Substitutions in a minibinder against a Campylobacter tetratricopeptide repeat protein

The target, a tetratricopeptide repeat protein from an unclassified Campylobacter, or possibly one domain of it: MRKFIVLLSLGVLVYAQSNFEKAVKKFLFHNSNYAVSLNLYEKSCHDDKVAAACNIAGIILGSMGDQNRADELYKKACDMGDMDACKTVGDMYNEGFGGFEVDYAKARELYDRSCNAQISSACMMLAYHYNGGIGGLKEDHKKAAELYEKACNMDNLQGCLTIAIVYKDGNEEIKRDMKKAAEFYGKACDLGYDEGCVQFRRLSKN

The 67-residue starting binder: MSPGWRLAARLVRRYKRLVRRGRLRPTDESEDAFARLVARILTEGAATEEAREAFEEAFEELVERFS

Here is the predicted structure of the unmutated complex.
């Protein structure tokens, strides 16, 4: 017996379109302003306990200027396991907003968890911490490069460009390596960045 | 962005292109089916290659159904 048939027989609530499905449909196909879909995302967040809905409602509220409500929803989404939201909560600790004081160690903890969950922007933030020695962290350009490469492997364009430049120029911790630079520019090219294609071809002509 | 968000964004672009090119009928039923697939991707995630492949297969089945 198909699970759909069983779900239909058990309850109208499961068979009926969820608030999240309705919100997604309105966003995708009605070119609606985000205010129209916001109510459905908030219902899905609060009533249906959908973590992704909390995160999306937060994004919408932030774009409308209601940052206090947005930050509450990001925290809720992170507590419910949404790792995009956990990266945003990491930003709150990193910059000291959302009712938090600056705490770089907690920011890095959240960035690390989010990076391991394949949130490439969290890998970038963690790399910036090592590259700049944020919050008394010892500068570690080698660790930063590893995280830029990890972000690039997740199709993060900025990660690819940054690690390509690191290998193109070299520094005291990372030897110049034009072959690796070309490889990462090639990945940027594959992601649709035309200058990456130019650099890849230029560096590959040997 | 998470793997689920990246996959969802890519499939949205593919869906819209197929409709524009006349390869997929843009009915209320096709919109419901696609919104449901996107909602699944965003809630279940797509961190593994197996999950991404399963969602891509579901999308191809949707395309066949509404072509």
């Amino acid at each position: 017996m198909r699970k759909f048939i069983v779900l239909l027989s058990l309850g109208v609530l499961v068979y009926a379109q969820s608030n999240f499905e309705k919100a997604v449909k309105k966003f995708l196909f009605h070119n609606s302003n985000y205010a129209v879909s916001l109510n459905l995302y908030e219902k899905s967040c609060h009533d249906d306990k959908v973590a992704a809905a909390c995160n999306i409602a937060g994004i919408i509220l932030g774009s409308m200027g209601d940052q206090n409500r947005a930050d509450e929803l990001y925290k809720k989404a992170c507590d419910m396991g949404d790792m995009d939201a956990c990266k945003t909560v990491g930003d709150m600790y990193n910059e000291g907003f959302g009712g938090f004081e600056v705490d770089y160690a907690k920011a890095r903890e959240l960035y690390d968890r989010s990076c391991n969950a394949q949130i490439s922007s969290a890998c970038m933030m963690l790399a910036y911490h090592y590259n700049g020695g944020i919050g008394g962290l010892k500068e570690d350009h080698k660790k930063a490069a590893e995280l830029y490469e990890k972000a690039c492997n997740m199709d993060n364009l900025q990660g690819c460009l940054t690690i390509a430049i690191v290998y193109k120029d070299g520094n005291e911790e990372i030897k110049r390596d034009m072959k690796k630079a070309a490889e990462f520019y090639g990945k940027a090219c594959d992601l649709g960045y035309d200058e990456g294609c130019v650099q890849f071809r230029r560096l590959s002509k040997n | 962005m998470s793997p689920g968000w990246r996959l969802a964004a890519r499939l949205v672009r593919r869906y819209k292109r197929l409709v524009r090119r006349g390869r997929l009928r843009p009915t209320d039923e096709s919109e419901d089916a696609f919104a449901r697939l996107v909602a699944r991707i965003l809630t279940e995630g797509a961190a593994t290659e197996e999950a991404r492949e399963a969602f891509e297969e579901a999308f191809e089945e949707l395309v066949e159904r509404f072509s």

The site centers on a target helix carrying hydrophobic F20, V24, L28 and F29 alongside charged E21 and K25. The binder lays its second helix against these, while its N-terminal end reaches target I56, D84 and Q118. All structures and binding outcomes here are computed predictions; none comes from an experiment. Each candidate is built on, and compared with, the best design so far, the incumbent.

The first candidate is M1T/K16W. Binder M1 grazes target D84 and S121, and K16 grazes target L28. Predicted affinity falls, and the complex cannot be modelled with confidence. Such faint original contacts do little to explain the loss.

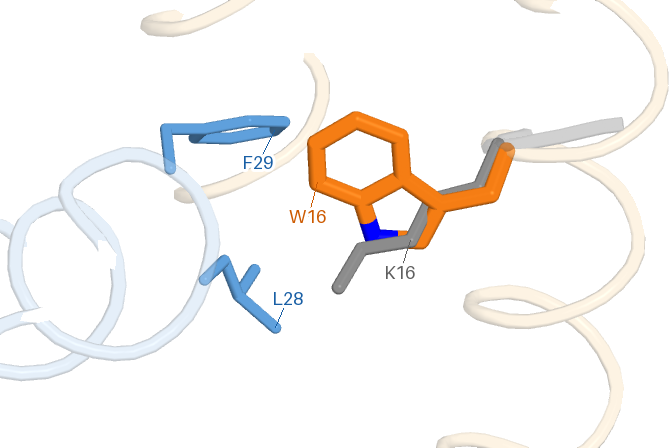
K16W overlaid on the earlier pose near target L28 and F29, with the old side chain gray, the new one orange and target residues blue. Only one of the repeated predictions is pictured each time, with dashes for its possible hydrogen bonds; some don't hold up in repeat predictions, and the text doesn't count them.

In M1I/Y15W/E31M/D32L, binder Y15 and E31 start against target F29, while D32 hydrogen-bonds to target Q17 and forms a salt bridge with K25. Predicted affinity decreases, with no reliable pose. Leucine can make neither polar interaction, which may contribute.

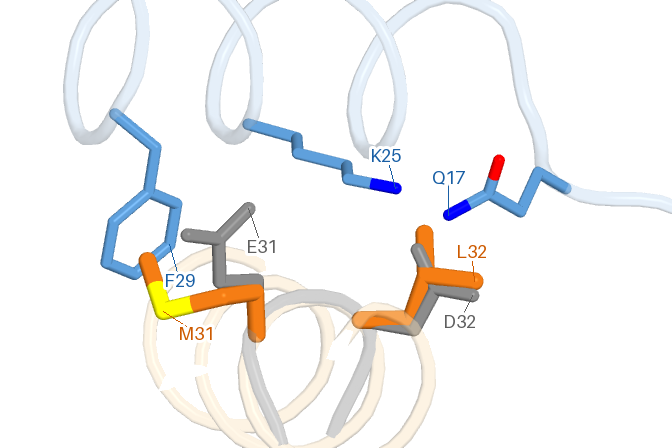
E31M and D32L overlaid on the earlier pose near target Q17, K25 and F29.

W5M/A8S/T43K replaces a tryptophan resting on target I56, an alanine with no stable contact, and a threonine on target F20. Predicted affinity rises, and this becomes the incumbent. M5 only brushes target I59, S8 stays uninvolved, and binder R36 loses its salt bridge to target E21. K43 keeps F20 and adds V50, so its long aliphatic stem may help, though its share cannot be separated out.

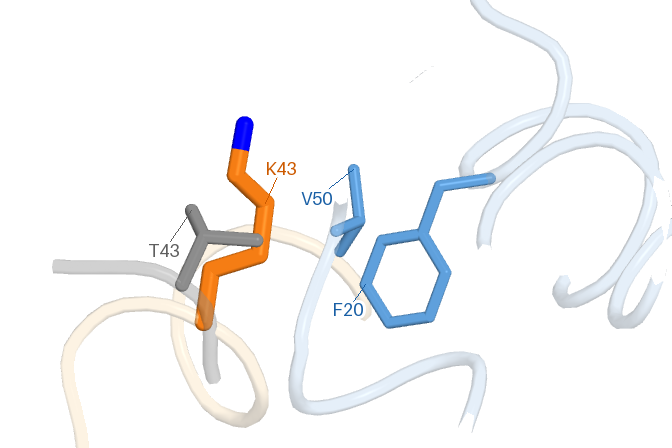
T43K with target F20 and V50.

D32E/K43E lengthens the acid paired with target K25 and reverses the charge lying over F20 and V50. Predicted affinity falls sharply, and no dependable pose emerges. A carboxylate may sit poorly on that hydrophobic patch, near acidic E21.

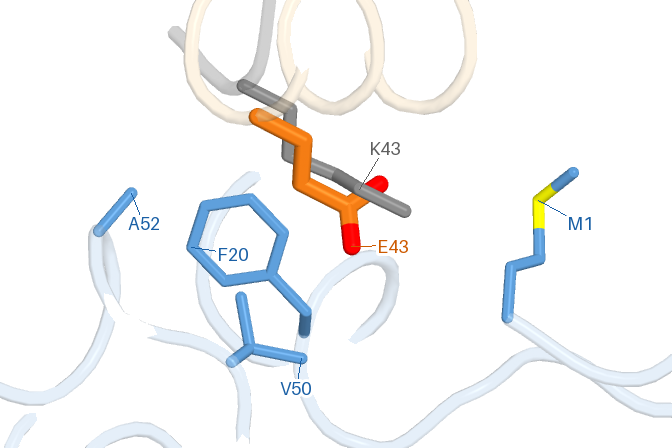
K43E with target F20, V50 and A52.

S2G/Y15M/K43L alters the serine hydrogen-bonded to target D84, the tyrosine on F29 and the lysine on F20 and V50. The decrease in predicted affinity is large, and the binder's placement is uncertain. Glycine gives up the hydroxyl and methionine the ring, while a purely hydrophobic residue at 43 does not make up for the changes.

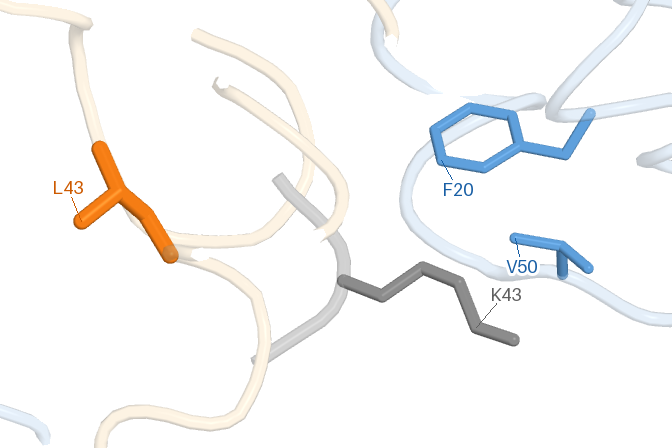
K43L overlaid on the earlier pose near target F20 and V50.

Next comes D32E/A33E/A47D. Binder D32 pairs with target K25, A33 has no lasting contact, and A47 lightly touches target Q118. Predicted affinity drops steeply, without a trustworthy pose. Added negative charge could be unwelcome, since target D84 lies near position 47.

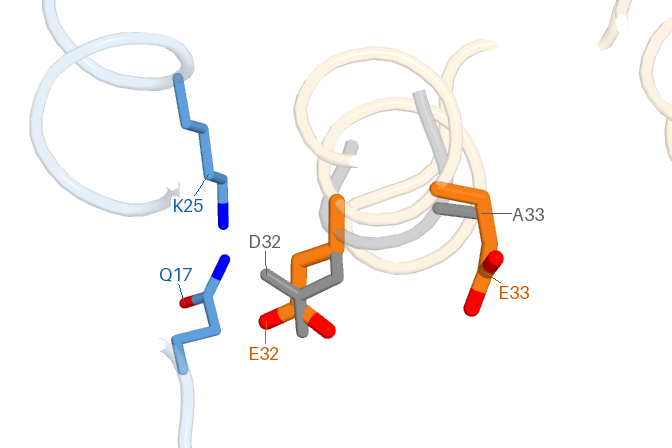
D32E and A33E with target Q17 and K25.

Y15F/D32K/L42R changes the residues meeting target F29, K25 and F20, respectively. Predicted affinity decreases greatly, and the model settles on no convincing arrangement. Lysine would face another positive charge at K25, and arginine would bring charge into hydrophobic surroundings; either could be costly.

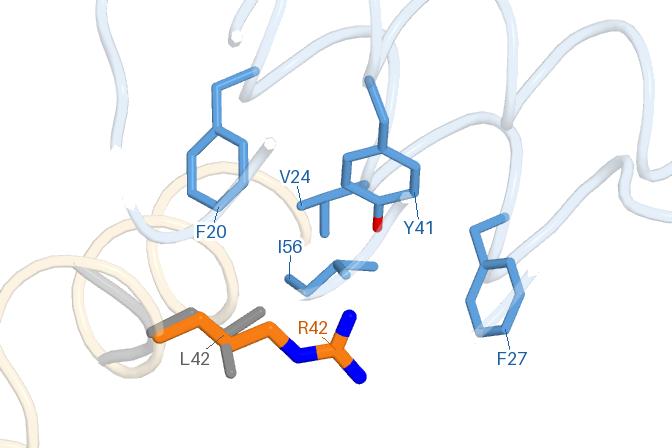
L42R overlaid on the earlier pose near target F20, V24, F27 and I56.

Y15I/D28G/D32T/A39L replaces the tyrosine on target F29, both aspartates paired with K25, and the alanine against F20 and E21. A large fall in predicted affinity follows, with the pose unresolved. Both salt bridges become impossible, glycine may loosen the helix, and leucine may crowd a tight spot.

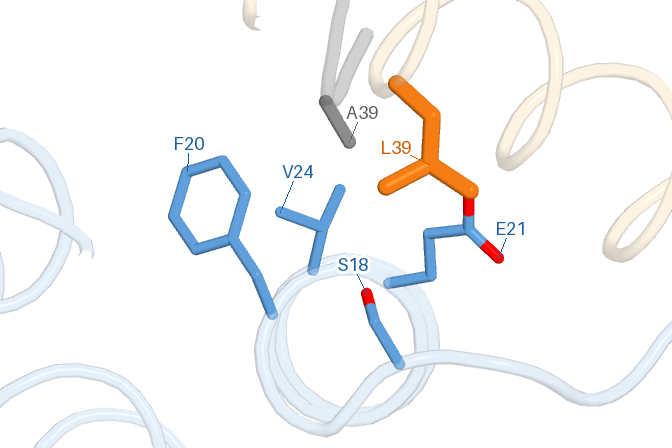
A39L overlaid on the earlier pose near target F20, E21 and V24.

V38I/K43A enlarges the valine on target V24 and L28 and trims the lysine on F20 and V50. Predicted affinity decreases. I38 keeps the same partners and binder R36 regains target E21, but A43 reaches only F20. The lost V50 contact is a plausible cause, though the extra bulk at 38 may also matter.

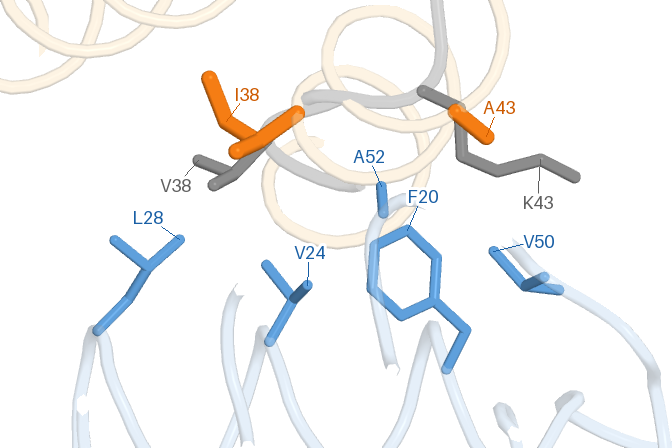
V38I and K43A with target F20, V24, L28 and V50.

In S2E/Y15M/L42F/A47E, the outgoing residues touch target D84, F29, F20 and, faintly, Q118. Predicted affinity falls a long way, leaving no credible pose. Two new glutamates near D84 suggest repulsion, and phenylalanine may fit less well than leucine.

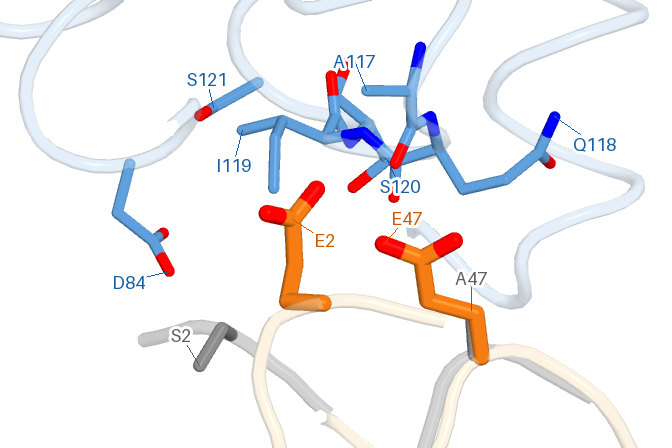
S2E and A47E overlaid on the earlier pose near target D84, Q118 and I119.

Y15M/D28Y/F34W/A39Y substitutes the tyrosine on target F29, an aspartate paired with K25, the phenylalanine on L28 and F29, and the alanine on F20 and E21. Here predicted affinity decreases sharply, and the docking is uncertain. Three larger aromatic side chains may hold the second helix away from the target.

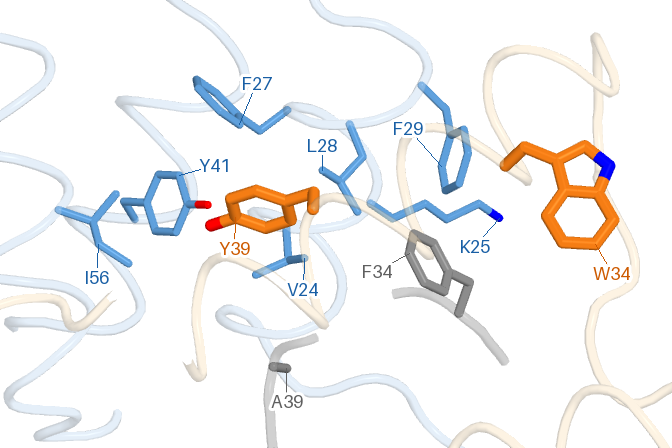
A39Y and F34W overlaid on the earlier pose near target V24, F27, L28 and F29.

S2N/E31W changes the serine bonded to target D84 and the glutamate lying on F29. Predicted affinity falls heavily, and no pose is well supported. Tryptophan might look a natural partner for F29, but it could be too bulky at this position.

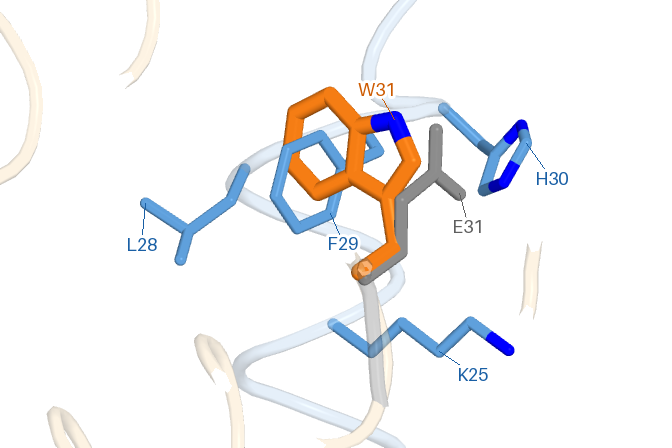
E31W overlaid on the earlier pose near target K25, L28 and F29.

D32E/K43R preserves both charges, at the acid meeting target Q17 and K25 and the base covering F20 and V50. Predicted affinity decreases. E32 keeps the salt bridge but loses the hydrogen bond to Q17, and R43 retains only F20. The loss is smaller than with D32E/K43E, so in that background the predictions prefer arginine to glutamate at 43.

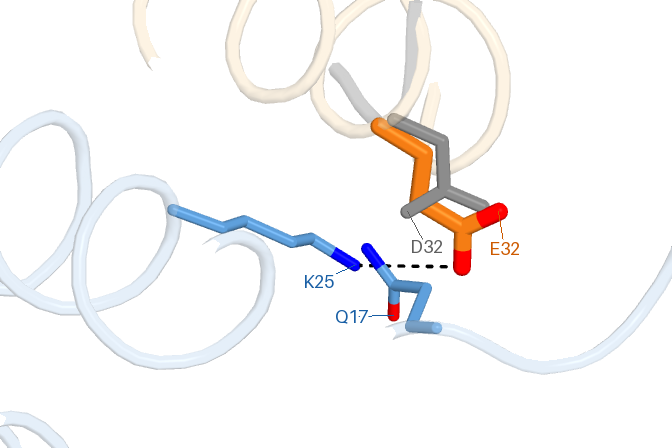
D32E with target Q17 and K25.

Y15T/D32L/F34W/A35S acts on binder residues touching target F29, Q17, K25, L28 and, through A35, V24. Predicted affinity drops substantially, and the pose is indeterminate. Lost polar pairing at 32, extra bulk at 34 and a hydroxyl beside V24 are all possible causes.

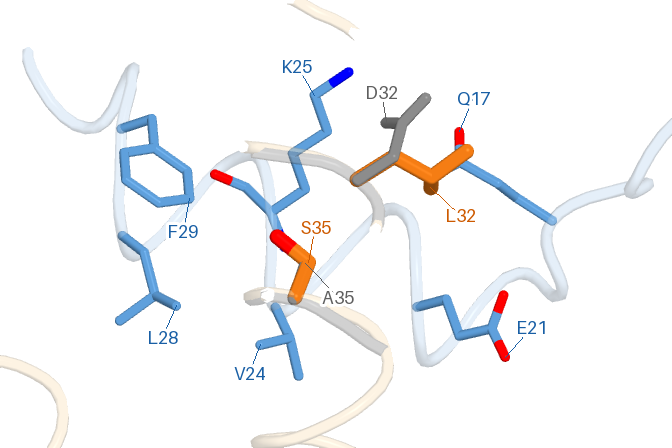
A35S and D32L overlaid on the earlier pose near target Q17, V24, K25 and L28.

V12S/F34L/A47H/E49P replaces a valine on target L28, the phenylalanine on L28 and F29, the alanine grazing Q118, and a glutamate with no persistent contact. Predicted affinity rises sharply, giving a new incumbent. H47 hydrogen-bonds to target D84 and lies against Q118 and I119, while P49, where proline suits the start of the third helix, meets target D155. Binder R52 forms a salt bridge with D155, M5 settles on I59, and L42 adds I56. L34 keeps both partners, but S12 only skims L28, S2 loses its bond to D84, and D32 and A35 shed some packing. The new patch of contacts probably drives the gain, although no substitution is isolated.

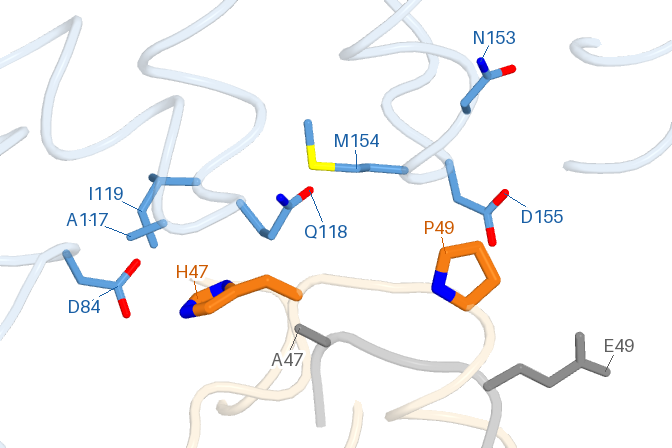
A47H and E49P with target D84, Q118, I119 and D155.

S2N/A35L changes a serine now only brushing target D84 and an alanine against K25. Predicted affinity increases, and both substitutions are kept. L35 spans target E21, V24 and K25, plausibly filling space that alanine left open. N2 rests on target I59, binder M1 and M5 reach Y34, and M5 adds I56. Meanwhile Y15 leaves F29 and D32 loses both polar bonds, so those contacts appear dispensable in this background. S2N also appeared in S2N/E31W, which points to the tryptophan or the different background as the cause of that fall.

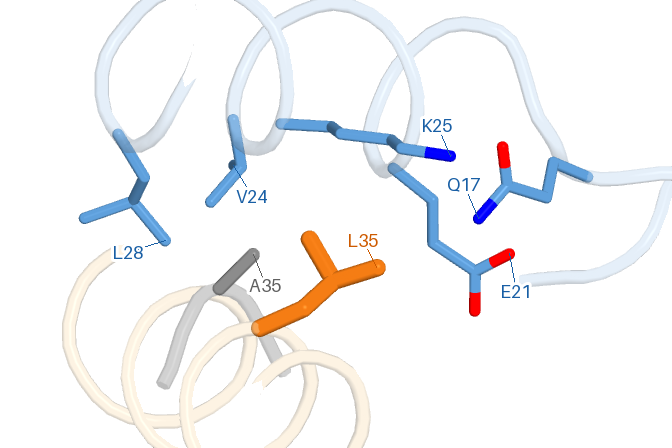
A35L with target E21, V24 and K25.

This candidate is the best overall, carrying S2N/W5M/A8S/V12S/F34L/A35L/T43K/A47H/E49P, with a confidently modelled interface and predicted affinity far above the start.

Its sequence: MNPGMRLSARLSRRYKRLVRRGRLRPTDESEDALLRLVARILKEGAHTPEAREAFEEAFEELVERFS

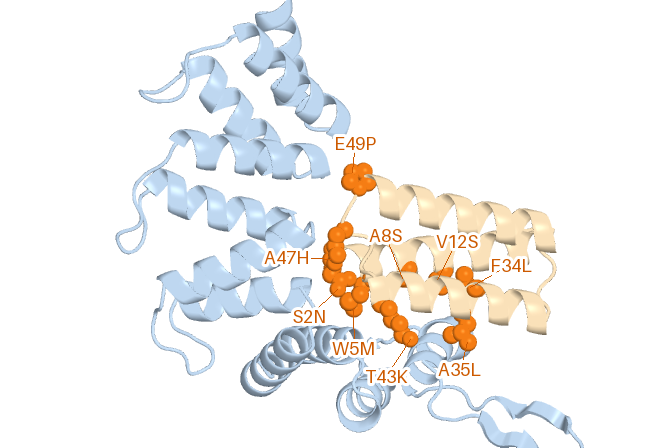
The final complex, with the target pale blue, the binder pale orange and side chains that differ from the start as orange spheres.

For this target, the predictions favor medium aliphatic side chains at binder 34, 35, 38 and 42, covering target F20, V24, L28 and F29, with alanine at 39 and lysine at 43 beside F20. Binder R36 pairs with target E21, E31 lies on F29, and K16 hydrogen-bonds to the backbone of L28. Flexible methionines at 1 and 5, with N2, cover target Y34, I56 and I59. Histidine at 47, T48, proline at 49 and arginine at 52 engage the patch around target D84, Q118, I119 and D155.

The predictions disfavor candidates with acids at binder 2, 43 or 47, large aromatics at 31, 34 or 39, or a replacement for L42. Every candidate changing Y15 or D32 also loses predicted affinity, so keeping them is prudent even though their contacts fade in the final model. These preferences are inferences from substitutions made in groups.